# A nanobody against Wag31: side chains at a helical surface

An aspartate on a helix of Wag31, a cell wall synthesis protein of the Mycobacteriales, faces the CDR2 loop of our starting nanobody. Its carboxylate offers both salt bridges and hydrogen bonds, amid a mix of hydrophobic and charged neighbours.

The target sequence is: MGLSADDVRAVTFSKPPFGARGYREDDVDDFLDRVEATLRGADRLTAAEVREITFRRPRFGHRGYDEREVDAFLDLVEKTLTR

The starting nanobody, a 126-residue VHH, is: QVQLVETGGGLVQPGGSLRLSCTASGFTFSQAMMNWVRQAPGKGLEWLSGIIDRGGKTYYADSVKGRFTISRDNAKNTLYLQMNSLQPDDTAVYFCAKAHYVLLPSGVLATDFDYWGQGTQVTVSS

Here is the predicted structure of the unmutated complex.
Amino acid sequence: MGLSADDVRAVTFSKPPFGARGYREDDVDDFLDRVEATLRGADRLTAAEVREITFRRPRFGHRGYDEREVDAFLDLVEKTLTR
Amino acid sequence: QVQLVETGGGLVQPGGSLRLSCTASGFTFSQAMMNWVRQAPGKGLEWLSGIIDRGGKTYYADSVKGRFTISRDNAKNTLYLQMNSLQPDDTAVYFCAKAHYVLLPSGVLATDFDYWGQGTQVTVSS
């Protein structure tokens, strides 16, 4: 079964391990808004765009979202959109 | 049928190196999330490393970071673990595992290991 728009809205990510920097929260959040919109029929993201997206590192003083968790979720998104 | 077969284990001296292989069949290997997990005598399972399809990204447990390198060859359906600077505490059965993530109702991602190999023994002893 693929992800729903509500699943995208509900997902949460841990902070990366101490001393590591993840992905910038704003960039991830903005992209996930597009994913949610796509699953509701209000945007047209493709699986290729999900596979190719990159995120900046967090702003100074922020640790961001854990890379592994974000990457894993985007793999689920990519597979959902490939159906 | 999904099949995972680990090879390359053996006896090695402290400080030594080994390269483990895992040959896969029965699924689209290039799209799979593949992992190495070990079980030391009398202990539970310890996740070591993972590699995903997206961007070929790799991940490591702190206990092996800098010493172990995961890689894969999609043309050969083979997963690798290069293990350097081995110590007695690395003695274990090493398993190759296929996994996927499941989104829990809470919004948290959980790892679900679908299939496991039979394992290959690595013994680090002088």

All structures here are computed, and the effects on binding are estimates that no experiment has tested. Each candidate is compared with the parent sequence, meaning the best design so far. Numbering is sequential along each chain, and residues belong to the binder unless assigned to the target.

## CDR2 and neighbouring CDR1

In the Arg54Tyr/Gly55Gln candidate, the predicted interaction with the target is greatly strengthened. Arg54, in CDR2, forms a salt bridge with target Asp71, hydrogen-bonds to the backbone of target Ile53 and rests against target Leu74. Tyr54 instead lies across target Val50, Arg51, Asp71, Leu74 and Asp75, hydrogen-bonding to that valine's backbone and, through its own backbone, to target Asp75. Gln55 bonds to the backbone of target Arg51 and Ile53, where glycine has no lasting contact.

Broader packing and added hydrogen bonds plausibly outweigh the lost salt bridge and a lost contact between Leu103 and target Phe73. Both substitutions enter the parent sequence and share the credit.

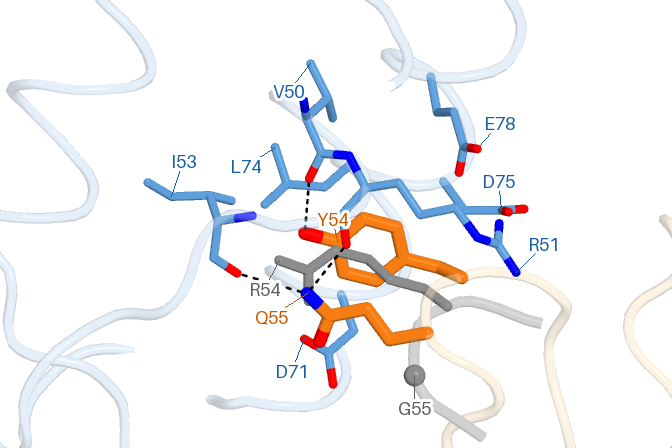
Arg54Tyr/Gly55Gln is shown with old side chains in gray, new ones in orange and target residues, including Val50, Arg51, Ile53 and Asp71, in blue. These views use one predicted model apiece and draw its polar contacts as dashes; some don't hold up in repeat predictions, and the text doesn't count them.

Following Gly56Asp in CDR2, the modelled complex is far less stable. Gly56 only grazes target Arg51, and the candidate cannot be placed reliably, so contacts leave the loss unexplained. The parent sequence stands.

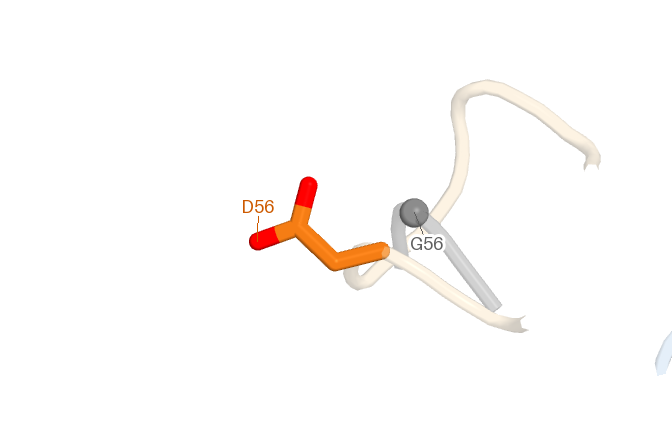
Gly56Asp is laid onto the parent's pose, with no target residue near enough to draw.

Predicted engagement of the target by the Gln31Lys candidate wanes sharply. Gln31, in CDR1, leans against target Lys79. Lysine would bring like charges together, although without a dependable pose this remains an inference. Gln31 stays.

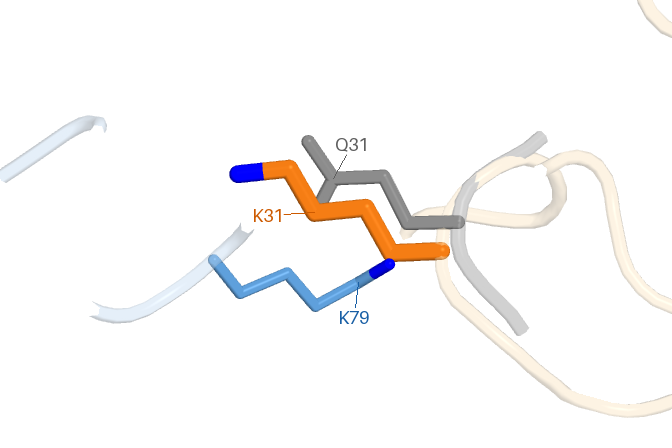
Gln31Lys is laid onto the parent's pose beside target Lys79.

## CDR2 and the CDR3 contact with a target loop

Should Asp53Trp/Gly107His be made, recognition of the target is expected to deteriorate severely. Asp53 forms salt bridges with target Arg51 and Lys79, while Gly107 in CDR3 hydrogen-bonds backbone to backbone with target Thr12. No trustworthy pose emerges. Lost charge pairing or added bulk at either site could be responsible, and neither substitution is kept.

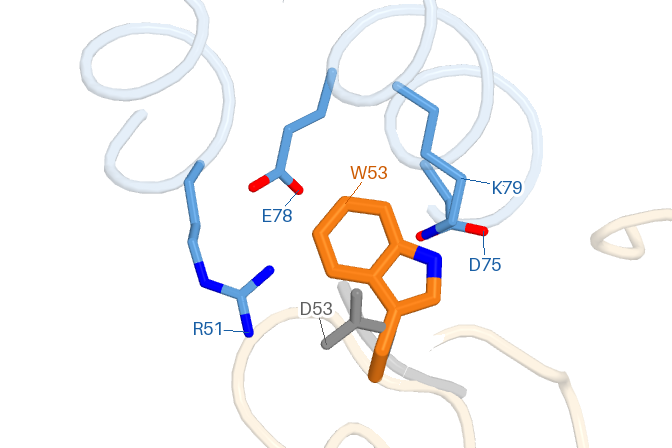
Asp53Trp is overlaid on the parent's pose near target Arg51, Asp75, Glu78 and Lys79.

Assuming the binder acquires Val108Gln in CDR3, the complex is predicted to be more stable. Both valine and glutamine merely brush target Thr12, and Leu109 loses contact with target Ala72, so the contacts do not explain the gain. Gln108 joins the parent sequence.

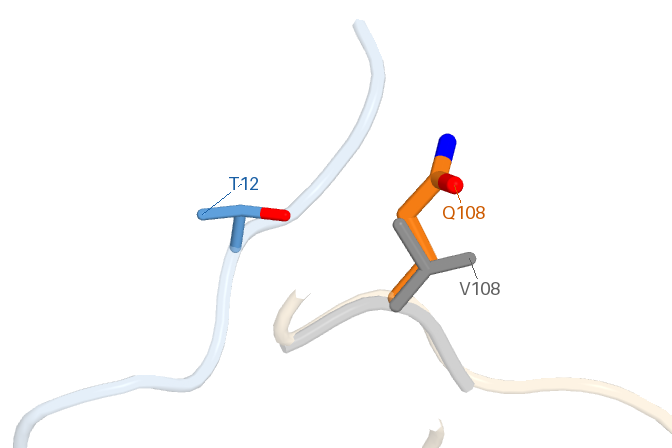
Val108Gln is shown beside target Thr12.

When introduced into this binder, Tyr54Arg/Gln55Gly greatly impairs predicted binding. Restoring the starting residues recovers the salt bridge to target Asp71 but gives up the ring's broad packing and glutamine's hydrogen bonds. Gln31 and Asp53 also let go of target Lys79. The recovered charge pair apparently cannot compensate, and Tyr54 and Gln55 remain.

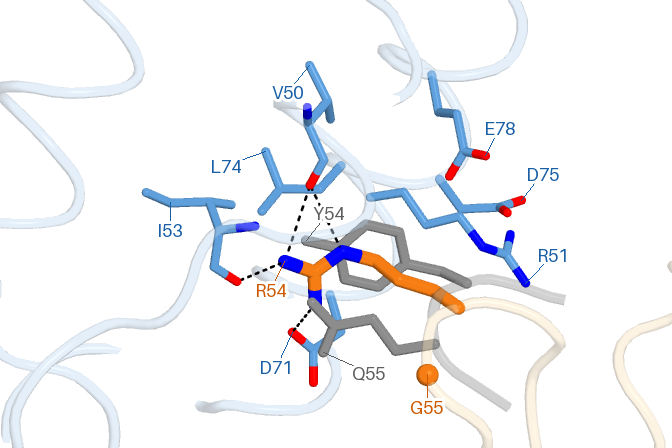
Tyr54Arg/Gln55Gly is shown among target Val50, Arg51, Ile53, Asp71, Leu74 and Asp75.

## CDR1 and CDR3 at the flanks of the site

In the Gln31Tyr/Gly107Tyr candidate, the computed interaction is much weaker. The parent sequence uses these positions to touch target Lys79 and bond to the backbone of target Thr12. A ring may crowd the close approach that glycine allows, but the pose is uncertain and either substitution could be at fault. Both are dropped.

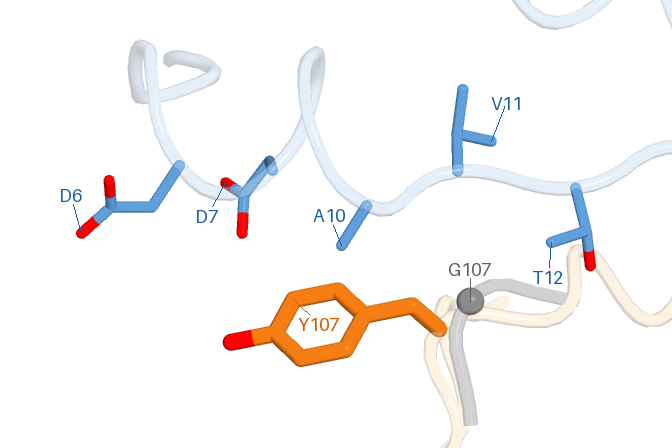
Gly107Tyr is shown with target Asp6, Asp7, Ala10, Val11 and Thr12.

Following Leu103Arg/Ser106Gly in CDR3, the complex is predicted to be far less stable. Leu103 sits against target Asp7 and Val11, while Ser106 skims target Ala10 and Thr12. With no reliable pose, we can only suggest that a charge suits the valine surface poorly or that glycine loosens the loop. The parent sequence is unchanged.

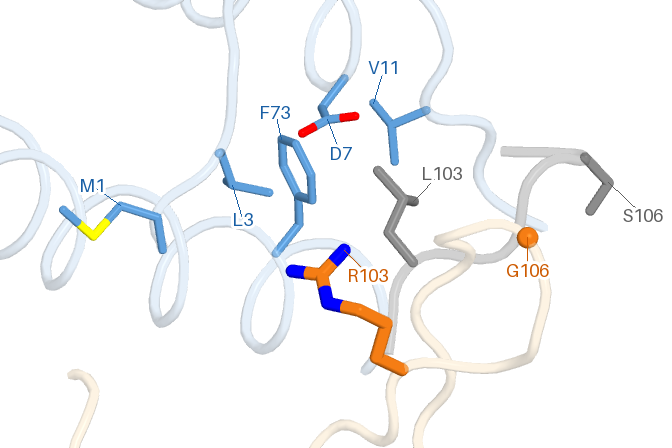
Leu103Arg/Ser106Gly is laid onto the parent's pose near target Leu3, Asp7, Val11 and Phe73.

## Around target Arg51 and Asp75

Modelled engagement by the Gly56Asp candidate, now made with Gln108 present, persists essentially unchanged. Asp56 turns glycine's glancing contact with target Arg51 into a salt bridge, yet earns no place in the parent sequence. The cost of desolvating the charges may offset their attraction. Contacts do not explain why the same substitution fares so much worse on the earlier parent.

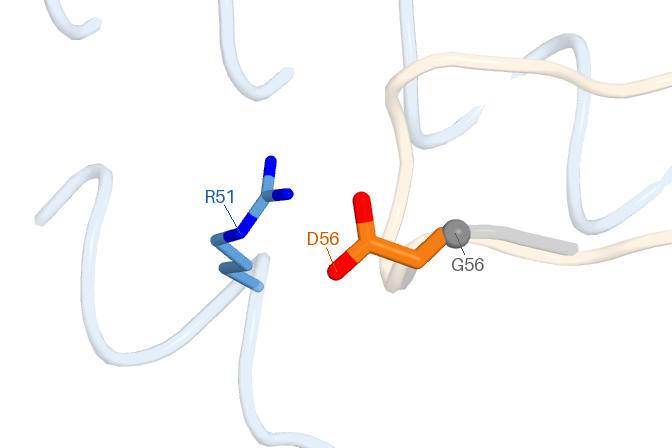
Gly56Asp is shown beside target Arg51.

Should Asp53Gly/Tyr54Lys be made, predicted recognition will deteriorate markedly. Gly53 loses the salt bridges to target Arg51 and Lys79 and scarcely reaches target Asp75. Of tyrosine's partners, Lys54 retains only target Arg51, a like charge, and Gln55 loses its bond to target Ile53. Poorer packing and a more positive loop probably both contribute, and the pair is discarded.

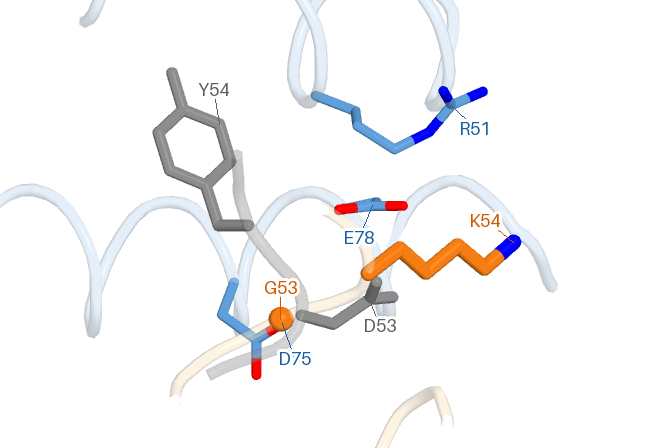
Asp53Gly/Tyr54Lys is shown near target Arg51, Asp75 and Glu78, with the parent laid onto the candidate's pose.

Assuming the binder acquires Tyr54Arg/Gly107Arg, the complex is expected to be much less stable. The ring spanning target Val50 and Leu74 is gone, and a long side chain arrives at the backbone contact with target Thr12. Either could matter, and no convincing pose is available to inspect. Neither is carried forward.

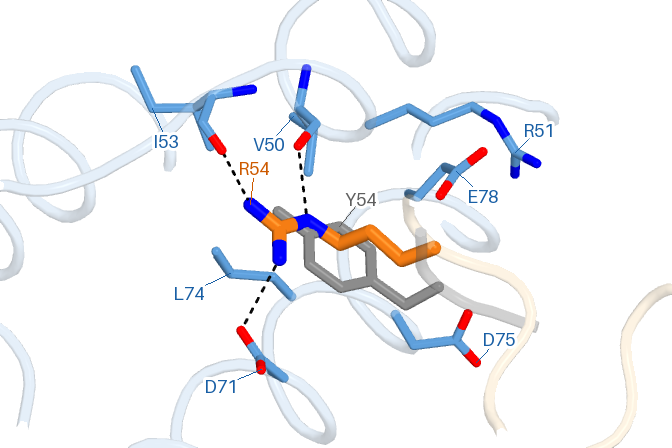
Tyr54Arg is shown among target Val50, Arg51, Asp71, Leu74 and Asp75.

When introduced together, Gln31Gly/Tyr54Asp severely impair predicted binding. Glycine removes the side chain that meets target Lys79, while aspartate would replace aromatic packing with a negative charge near target Asp71 and Asp75. Repulsion is plausible, though the candidate's placement is unresolved. The parent sequence holds.

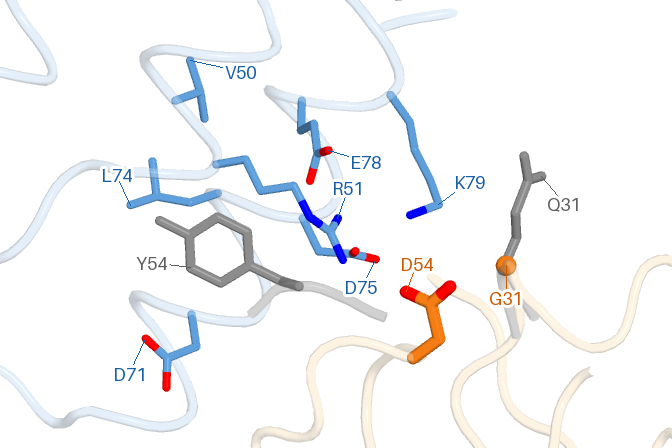
Gln31Gly/Tyr54Asp is overlaid on the parent's pose near target Arg51, Asp71, Asp75 and Lys79.

## CDR2 and CDR3 along the target helices

In the Tyr54His/Leu109Ser candidate, the modelled interaction is weakened. His54 preserves much of tyrosine's packing but neither touches nor hydrogen-bonds to target Val50. Ser109 finds no steady partner, whereas leucine lies against target Glu69 and Phe73. Smaller side chains seem to cover the surface less well, but their effects cannot be separated. Both are left behind.

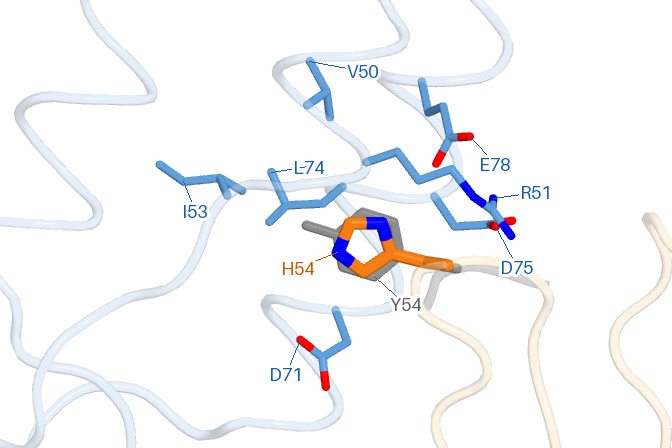
Tyr54His is shown with target Val50, Arg51, Asp71, Leu74 and Asp75.

Following Tyr101His in CDR3, the computed complex is far less stable. Tyr101 rests on target Ala72, and the histidine candidate yields no credible pose from which to read a cause. Histidine is not adopted.

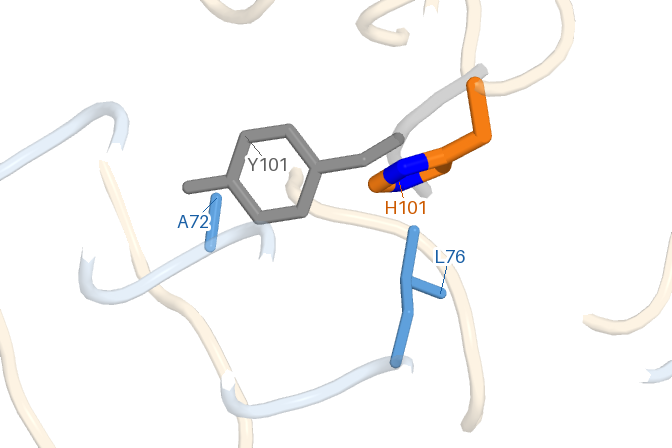
Tyr101His is shown beside target Ala72 and Leu76.

Predicted engagement by the Tyr101Gln/Thr111Ile candidate intensifies. Gln101 keeps tyrosine's contact with target Ala72, reaches target Leu76, and hydrogen-bonds to target Asp75 and the backbone of target Ala72. Ile111, also in CDR3, just brushes that alanine, where threonine has no stable contact. Leu109 regains target Ala72, and Ile52 shifts from target Asp71 to target Ala72 and Asp75.

A flexible amide may reach partners that the rigid tyrosine and histidine rings cannot, although Ile111 may also contribute. Both substitutions enter the parent sequence.

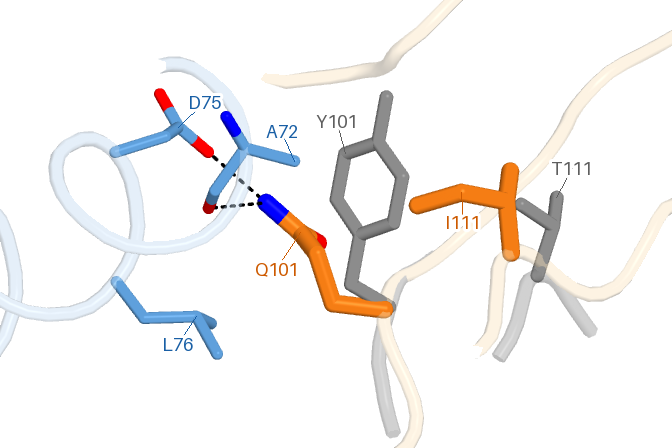
Tyr101Gln/Thr111Ile is shown with target Ala72, Asp75 and Leu76.

Should Gly56Asp be made in this parent sequence, recognition is expected to continue almost unaltered. A salt bridge to target Arg51 again replaces a faint contact without clear benefit, so Gly56 stays.

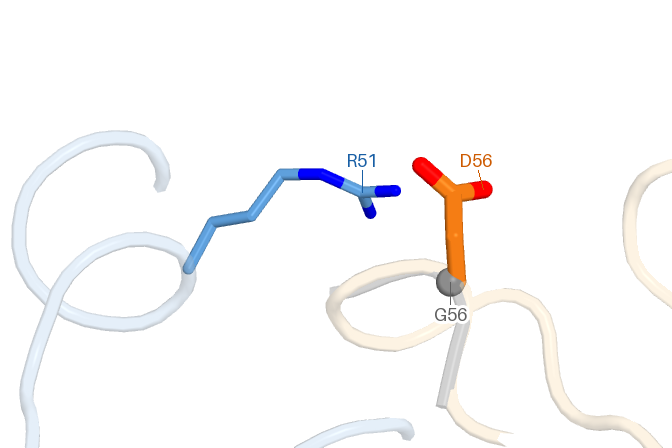
Gly56Asp is shown next to target Arg51.

## The whole interface

The best design in this series carries Arg54Tyr/Gly55Gln/Tyr101Gln/Val108Gln/Thr111Ile. It is predicted to bind far better than the start, and its interface is modelled with confidence.

Its sequence is: QVQLVETGGGLVQPGGSLRLSCTASGFTFSQAMMNWVRQAPGKGLEWLSGIIDYQGKTYYADSVKGRFTISRDNAKNTLYLQMNSLQPDDTAVYFCAKAHQVLLPSGQLAIDFDYWGQGTQVTVSS

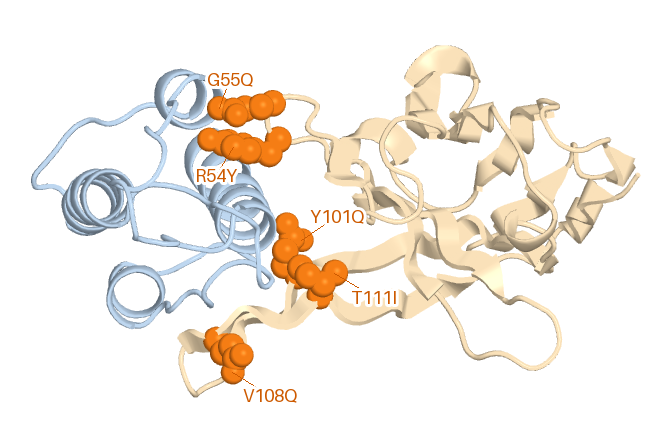
The final complex shows the target in pale blue and the binder in pale orange, with side chains that differ from the start as orange spheres.

In CDR2, the predictions favor tyrosine at 54, spanning the target helices, together with glutamine at 55 to bond to the target backbone. Around them, the best design keeps acidic Asp53 between target Arg51 and Lys79, neutral Gln31 against that lysine, and Lys57 and Tyr59 bonded to target Asp71, though these last positions go unvaried.

In CDR3, the predictions favor an amide at 101 paired with isoleucine at 111, and glutamine at 108 for reasons that remain unclear. Leucines at 103 and 109 cover target Phe73, and Gly107 meets the target backbone, although the evidence for keeping each comes only from paired substitutions.

The models argue against lysine at 31, histidine at 101, and combinations that remove Tyr54 or Asp53 or add bulk at 107. An extra salt bridge from position 56 offers no predicted advantage.